# Mutations in a minibinder against a Bacteroidales hemagglutinin

Target hemagglutinin: MGTYTLIGPMSIGALNKAERLNLLKRFMALMPGTTQGGGGDDGDGEGGSPLSAATEGVPALNISAEQVEQMNTLIDQMSELTMQATSAAETPEMQQLEADRDVAANYIVRRIADYDRLPLATEREAARRLEPVVRPYAGIASLPVSQETEVIRGLAADLAKPDLADDVTTLGLAPYIAEMQRLNEAYAQLAAQRDKERSARTGTPDSKTLAAQAQDLLDDMCALANASSLLEPSDEATTFIREANYLFAQVRTAYKQRSKGTTTADGDAADDTPAPEA

Starting binder, 93 residues: SSQKKLFFLMLQSILYFVKKNPGFIVDAKDKLVEILKSNDVSVEEAEDAFKNAIEKAEKLKFKEKTLEQLKDLLRDVYKEFIESKSDDDDDDD

The site centres on a helical stretch of the target from Asp220 to Leu231, where Ala223, Leu224, Ala227, Leu230 and Leu231 offer a nonpolar surface. Around it lie the N-terminal loop (Gly2 to Pro9), Asn62, Gln67 and Glu232. The binder meets it with helices 1 and 2.

All structures and binding effects here come from computational prediction, not laboratory measurement. Each design is compared with the parent, the best design up to that point. Mutations are always in the binder.

## Design 1: Leu6 to Ile, Ser13 to His, Phe17 to Lys, Ile35 to Leu

This variant should bind far less tightly than the parent, and the model cannot place it reliably. In the parent, Ser13 sits against target Ala223, Asn226 and Ala227, and Phe17 covers Ala227 and Leu231. A larger ring at 13 and a charge at 17 may suit that surface poorly, though no mutation is isolated.

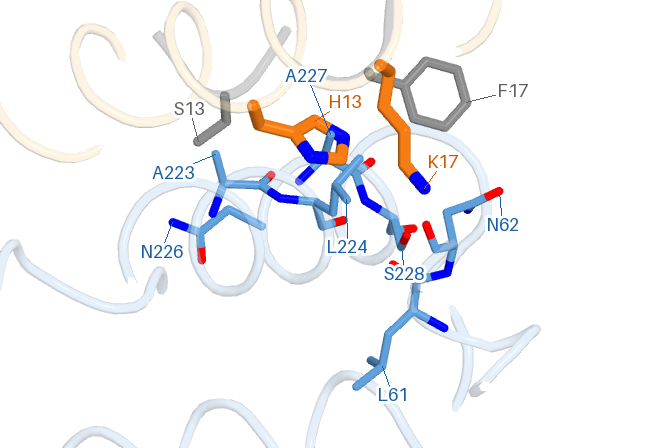
Ser13 to His and Phe17 to Lys, laid onto the earlier design's pose near target Ala223, Asn226 and Ala227, with old side chains gray, new ones orange and target residues blue. Dashes in these pictures mark polar contacts in a single prediction; only those that persist from model to model count as bonds in the text.

## Design 2: Phe24 to Val, Ser38 to Tyr

These helix 2 mutations may render the binder less potent at binding, by prediction. Val24 loses the hold Phe24 has on target Leu231. Ser38 rests against target Tyr4, whereas Tyr38 only grazes the N-terminus, so its bulk apparently offers little in return.

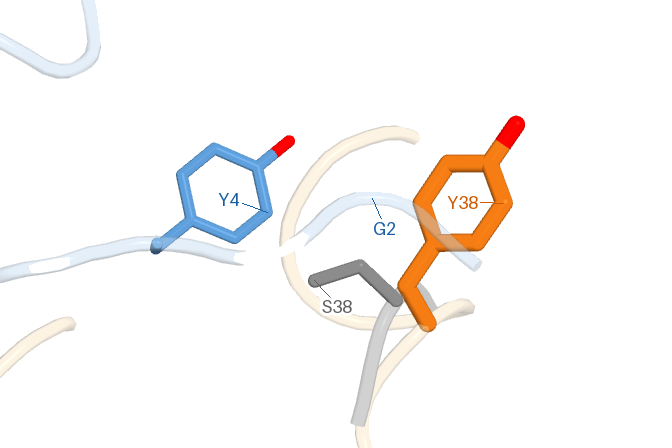
Ser38 to Tyr, with target Gly2 and Tyr4.

## Design 3: Leu9 to Tyr, Phe17 to Trp, Lys31 to Phe, Leu32 to Arg

The modelled interface is plausibly much less stable, and no dependable pose emerges. In the parent, Leu9 meets target Leu6, while Phe17, Lys31 and, marginally, Leu32 meet target Leu231. Crowding around Leu231 is one possible cause.

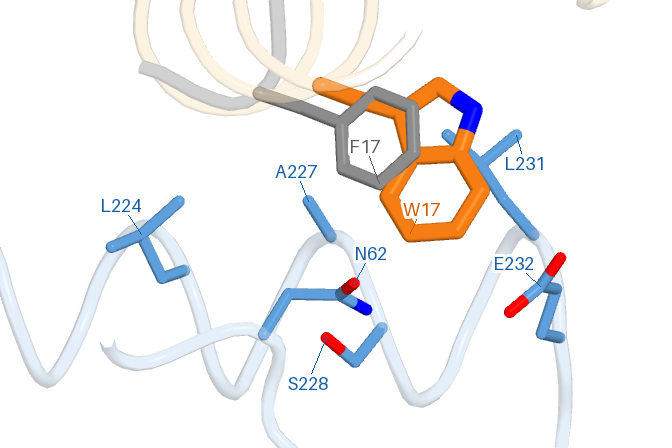
Phe17 to Trp, with target Asn62, Ala227 and Leu231.

## Design 4: Met10 to Ala, Lys20 to Gln

Introduced together, these helix 1 mutations are a predicted improvement for binding. Ala10 gives up most of methionine's packing on target Tyr4 and Leu230, and Gln20 keeps lysine's contact with target Leu224. Binder Leu6 now reaches Tyr4 and Ile14 reaches Leu230 and Leu231, although Phe24 leaves Leu231 and Ser38 loosens from Tyr4. The smaller residue may let helix 1 settle closer. This design becomes the parent.

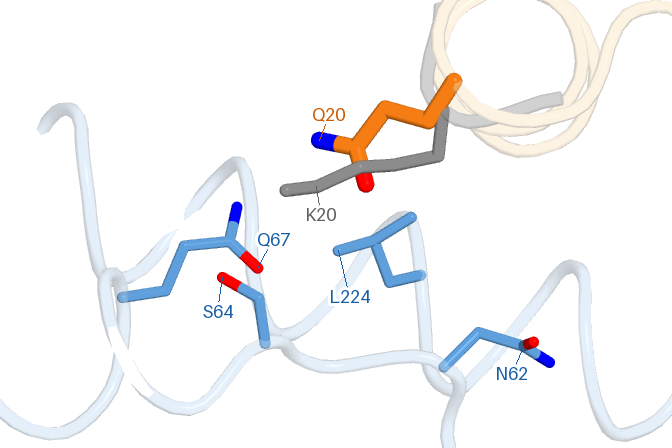
Lys20 to Gln, with target Asn62, Gln67 and Leu224.

## Design 5: Ser13 to Tyr, Phe24 to Lys, Glu34 to Trp, Asn39 to Thr

With these mutations included, the binder is expected to underperform the parent badly, and its placement is uncertain. The changes remove side chains that hydrogen-bond to the target, Ser13 to Asn226 and Glu34 to Tyr4. Tyrosine may also be too large for position 13, which faces the target helix.

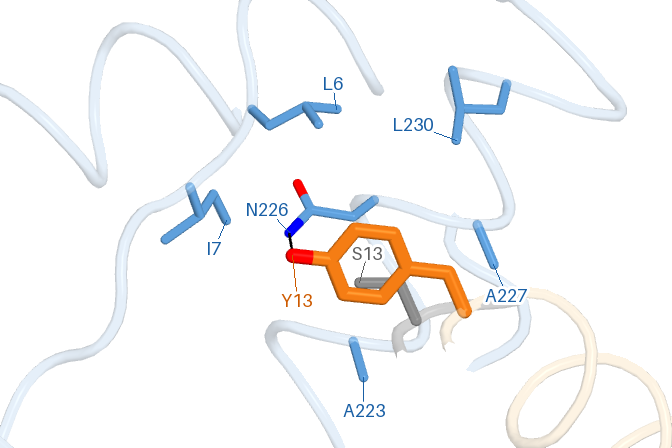
Ser13 to Tyr, with target Ala223, Asn226 and Ala227.

## Design 6: Leu9 to Ile, Tyr16 to Phe, Phe24 to Asp, Asp27 to Glu

This variant should bind less tightly than the parent. Phe16 loses tyrosine's hydrogen bond to target Asp220 and its packing on Leu224. Asp24 abandons target Glu232, perhaps through charge repulsion. Ile9 keeps target Leu6, and Glu27 gains Leu231 as binder Ile14 loses it.

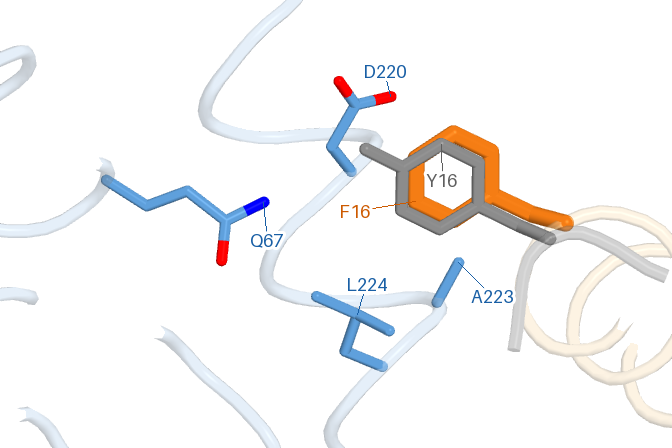
Tyr16 to Phe, with target Asp220, Ala223 and Leu224.

## Design 7: Leu6 to Phe, Glu34 to Leu

The pair may leave the binder less potent in the model. Phe6 touches the same target residues as leucine, Tyr4 and Leu6, while Leu34 cannot hydrogen-bond to Tyr4. New contacts form elsewhere, but binder Ile14 loses target Leu230 and Tyr16 loses Asp220 and Leu224, suggesting a shift of helix 1.

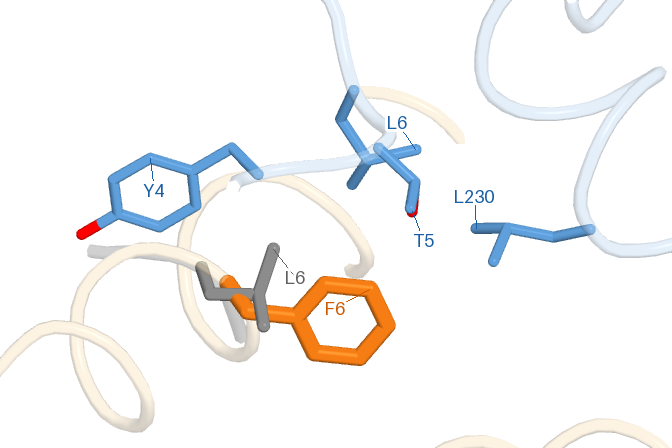
Leu6 to Phe, with target Tyr4 and Leu6.

## Design 8: Phe17 to Tyr, Asp27 to Ala

The predicted interface is plausibly less stable. Tyr17 retains phenylalanine's packing and adds a hydrogen bond to target Glu232, while position 27 stays peripheral. Binder Ile14 loses target Leu231, which may outweigh the added bond.

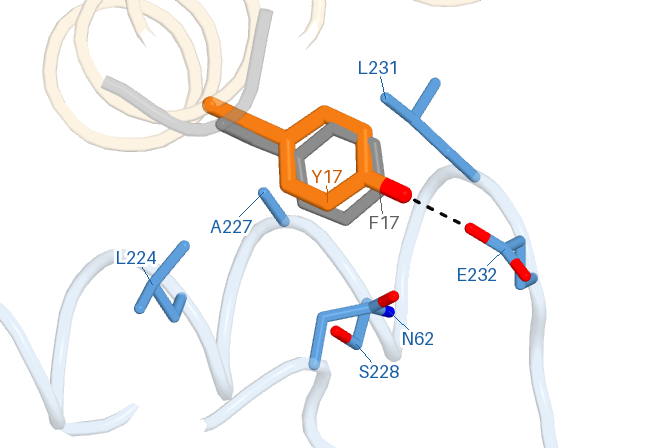
Phe17 to Tyr, with target Ala227, Leu231 and Glu232.

## Design 9: Leu6 to Gln, Ile54 to Tyr

Together these are a neutral change for predicted binding. Gln6 stays on target Tyr4 and trades packing on target Leu6 for a hydrogen bond from its own backbone to Tyr4. Position 54, in helix 3, makes no lasting contact either way. The parent is retained.

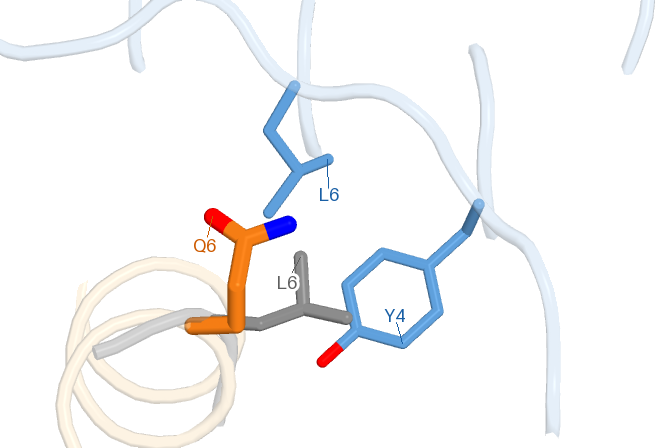
Leu6 to Gln, with target Tyr4 and Leu6.

## Design 10: Ser13 to Asn, Tyr16 to Val, Ser38 to Val, Asn39 to Leu

With these mutations included, the binder is expected to outbind the parent. Asn13 keeps the hydrogen bond to target Asn226 and adds packing there. Val16 holds target Ala223 and Leu224 without the Asp220 hydrogen bond, which thus appears dispensable. Val38 packs against target Thr3 and Tyr4, where serine was marginal, and Leu39 brushes Tyr4. Closer packing at both patches may explain the gain. All four carry forward.

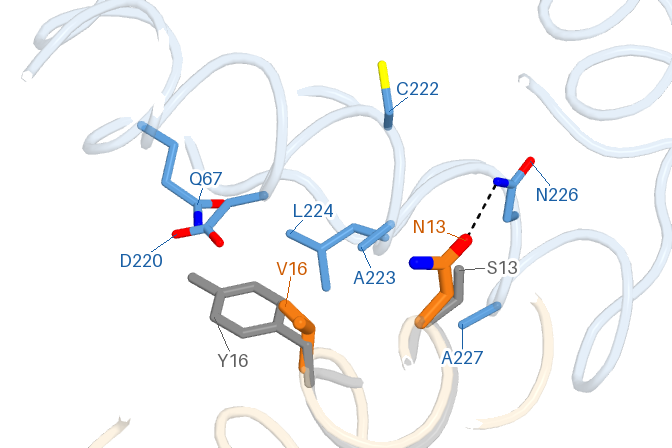
Tyr16 to Val and Ser13 to Asn, with target Ala223, Leu224 and Asn226.

## Design 11: Leu9 to Phe, Phe81 to Tyr

This variant should bind more tightly than the parent. Phe9 keeps target Leu6 and extends to Pro9, a good partner for an aromatic ring. Position 81, in helix 4, stays off the target, making Phe9 the likelier contributor. Binder Ile14 gains target Ala227, Phe24 regains Leu231, and Gln20 hydrogen-bonds to the Asn62 backbone, while Lys31 releases Leu230 and Glu34 loses its bond to Tyr4. This design becomes the parent.

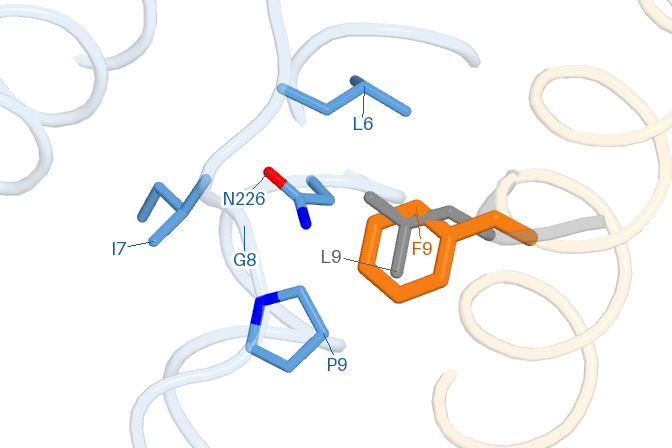
Leu9 to Phe, with target Leu6 and Pro9.

## Design 12: Leu6 to Glu, Gln20 to Asn

These mutations may lower the binder's predicted potency. Asn20 still touches target Leu224 but, probably being too short, loses glutamine's hydrogen bonds to Asn62 and Gln67. Glu6 leaves target Leu6 for Thr3 and the Tyr4 backbone, and binder Val38 loses target Gly2.

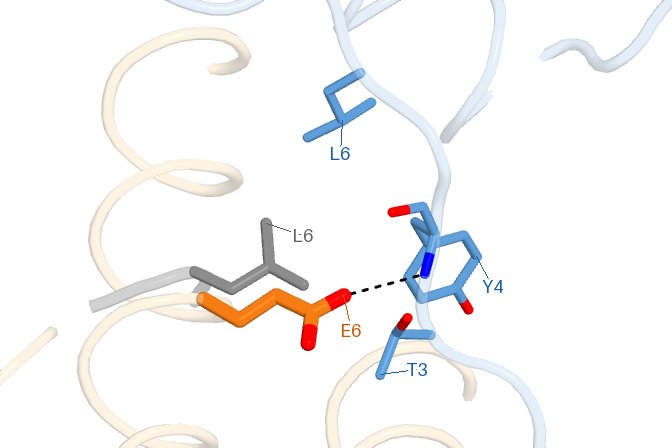
Leu6 to Glu, with target Thr3, Tyr4 and Leu6.

## Design 13: Phe17 to Leu, Leu39 to Asn

The modelled interface is plausibly as stable as before. Leu17 keeps target Asn62, Leu224 and Ala227 but misses Leu231, which binder Ala28 picks up. Asn39 swaps packing on target Tyr4 for a hydrogen bond to the Gly2 backbone, as Val38 loses its own. The exchanges seem to balance, and the parent stays.

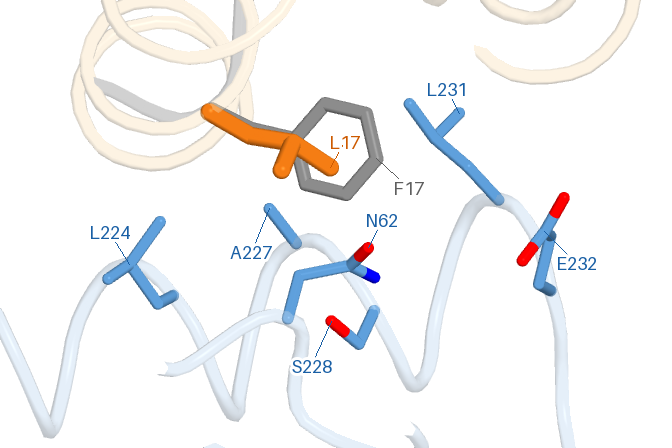
Phe17 to Leu, with target Leu224, Ala227 and Leu231.

## Design 14: Asn13 to Phe, Gln20 to Trp

In this binder, the pair is a major predicted setback, leaving no credible pose. Both aromatics replace amides that hydrogen-bond to the target, at Asn226 and at Asn62 and Gln67. Lost bonds and added bulk could each contribute.

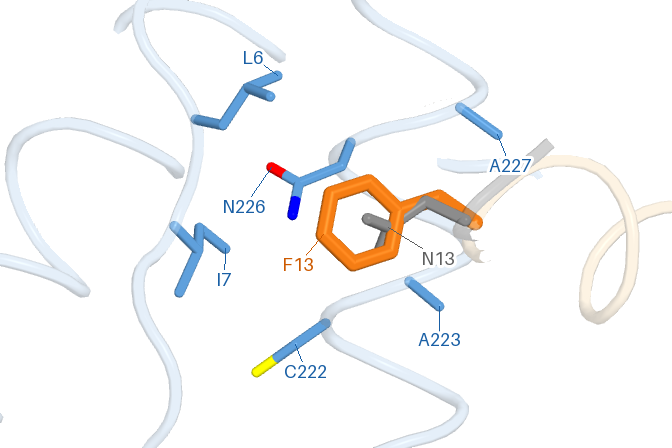
Asn13 to Phe, with target Ala223, Asn226 and Ala227.

## Design 15: Leu6 to Asn, Val38 to Ile

With both included, the binder is expected to underperform the parent. Asn6 loses target Leu6 and finds no replacement. Ile38 adds packing on target Thr3 but lacks valine's backbone hydrogen bond with Gly2. Either loss could matter.

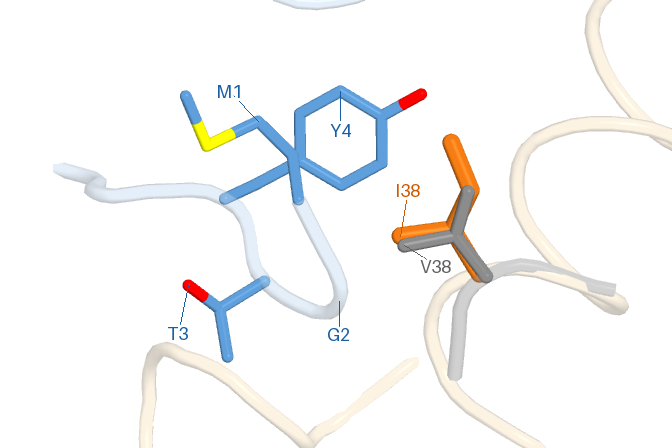
Val38 to Ile, with target Gly2, Thr3 and Tyr4.

## Design 16: Glu34 to Val, Leu39 to Ile

This variant should bind about as well as the parent, which is kept. Position 34 only skims target Tyr4 with either side chain, and Ile39 packs on that ring as leucine does, consistent with a tolerant edge of the interface.

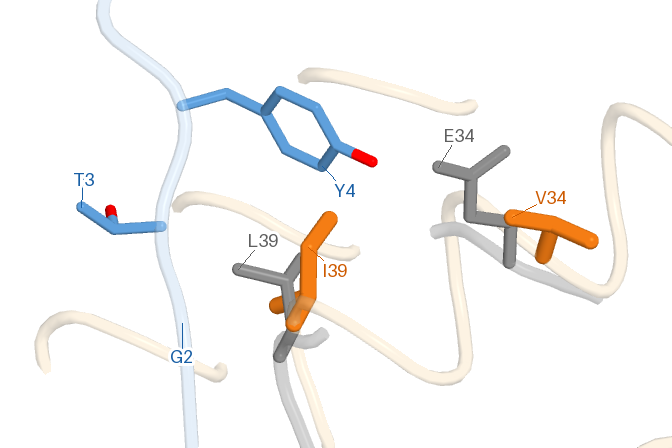
Leu39 to Ile and Glu34 to Val, with target Tyr4.

## Design 17: Phe9 to Leu, Ile35 to Trp

These mutations may render the binder much less potent, by prediction. Leu9 loses target Pro9. Trp35 keeps target Tyr4 and Leu230, adding Leu231 and a hydrogen bond to Tyr4, but binder Val38 detaches from Gly2. Since earlier parents tolerate Leu9, the bulky indole may be displacing helix 2.

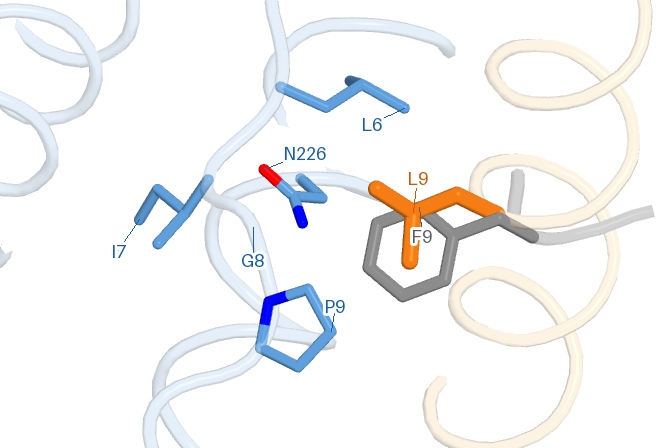
Phe9 to Leu, with target Leu6 and Pro9.

## The resulting binder

Design 11 is the best overall, with a confidently modelled interface and far better predicted binding than the start. It carries Phe9, Ala10, Asn13, Val16, Gln20, Val38, Leu39 and Tyr81.

Final sequence: SSQKKLFFFALQNILVFVKQNPGFIVDAKDKLVEILKVLDVSVEEAEDAFKNAIEKAEKLKFKEKTLEQLKDLLRDVYKEYIESKSDDDDDDD

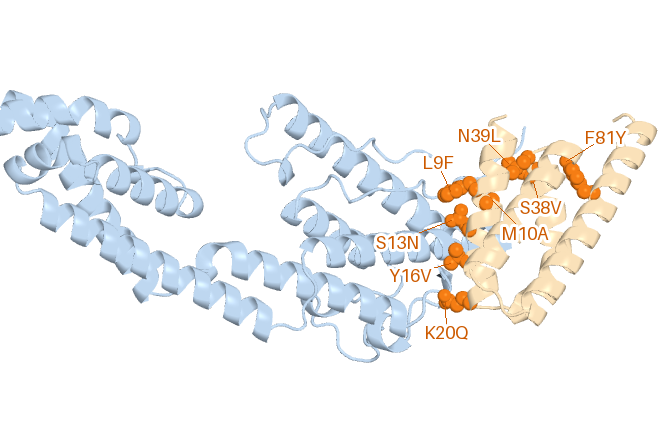
The final complex, with the target pale blue, the binder pale orange and side chains that differ from the start as orange spheres.

## What the predictions favor

Because mutations arrive in groups, preferences at single positions remain inferences. On helix 1, the predictions favor a nonpolar face: Phe9 on target Leu6 and Pro9, a small residue at 10, and Ile14, Val16 and Phe or Leu at 17 over the target helix. Amides complete it, with Asn13 bonding to target Asn226 and Gln20 to Asn62 and Gln67. Position 6 accepts Leu or Gln.

On helix 2, they favor Phe24 and Lys31 at target Leu231, Ile35 between Tyr4 and Leu230, and compact Val38 against the N-terminal loop. Positions 34 and 39 appear more permissive.

Designs with rings at 13, tryptophan at 17, 20 or 35, lysine at 17, or replacements of Phe24 all fare worse in prediction, as does the one shortening Gln20 to Asn. An added hydrogen bond is no assurance of better predicted binding when neighbouring packing is lost.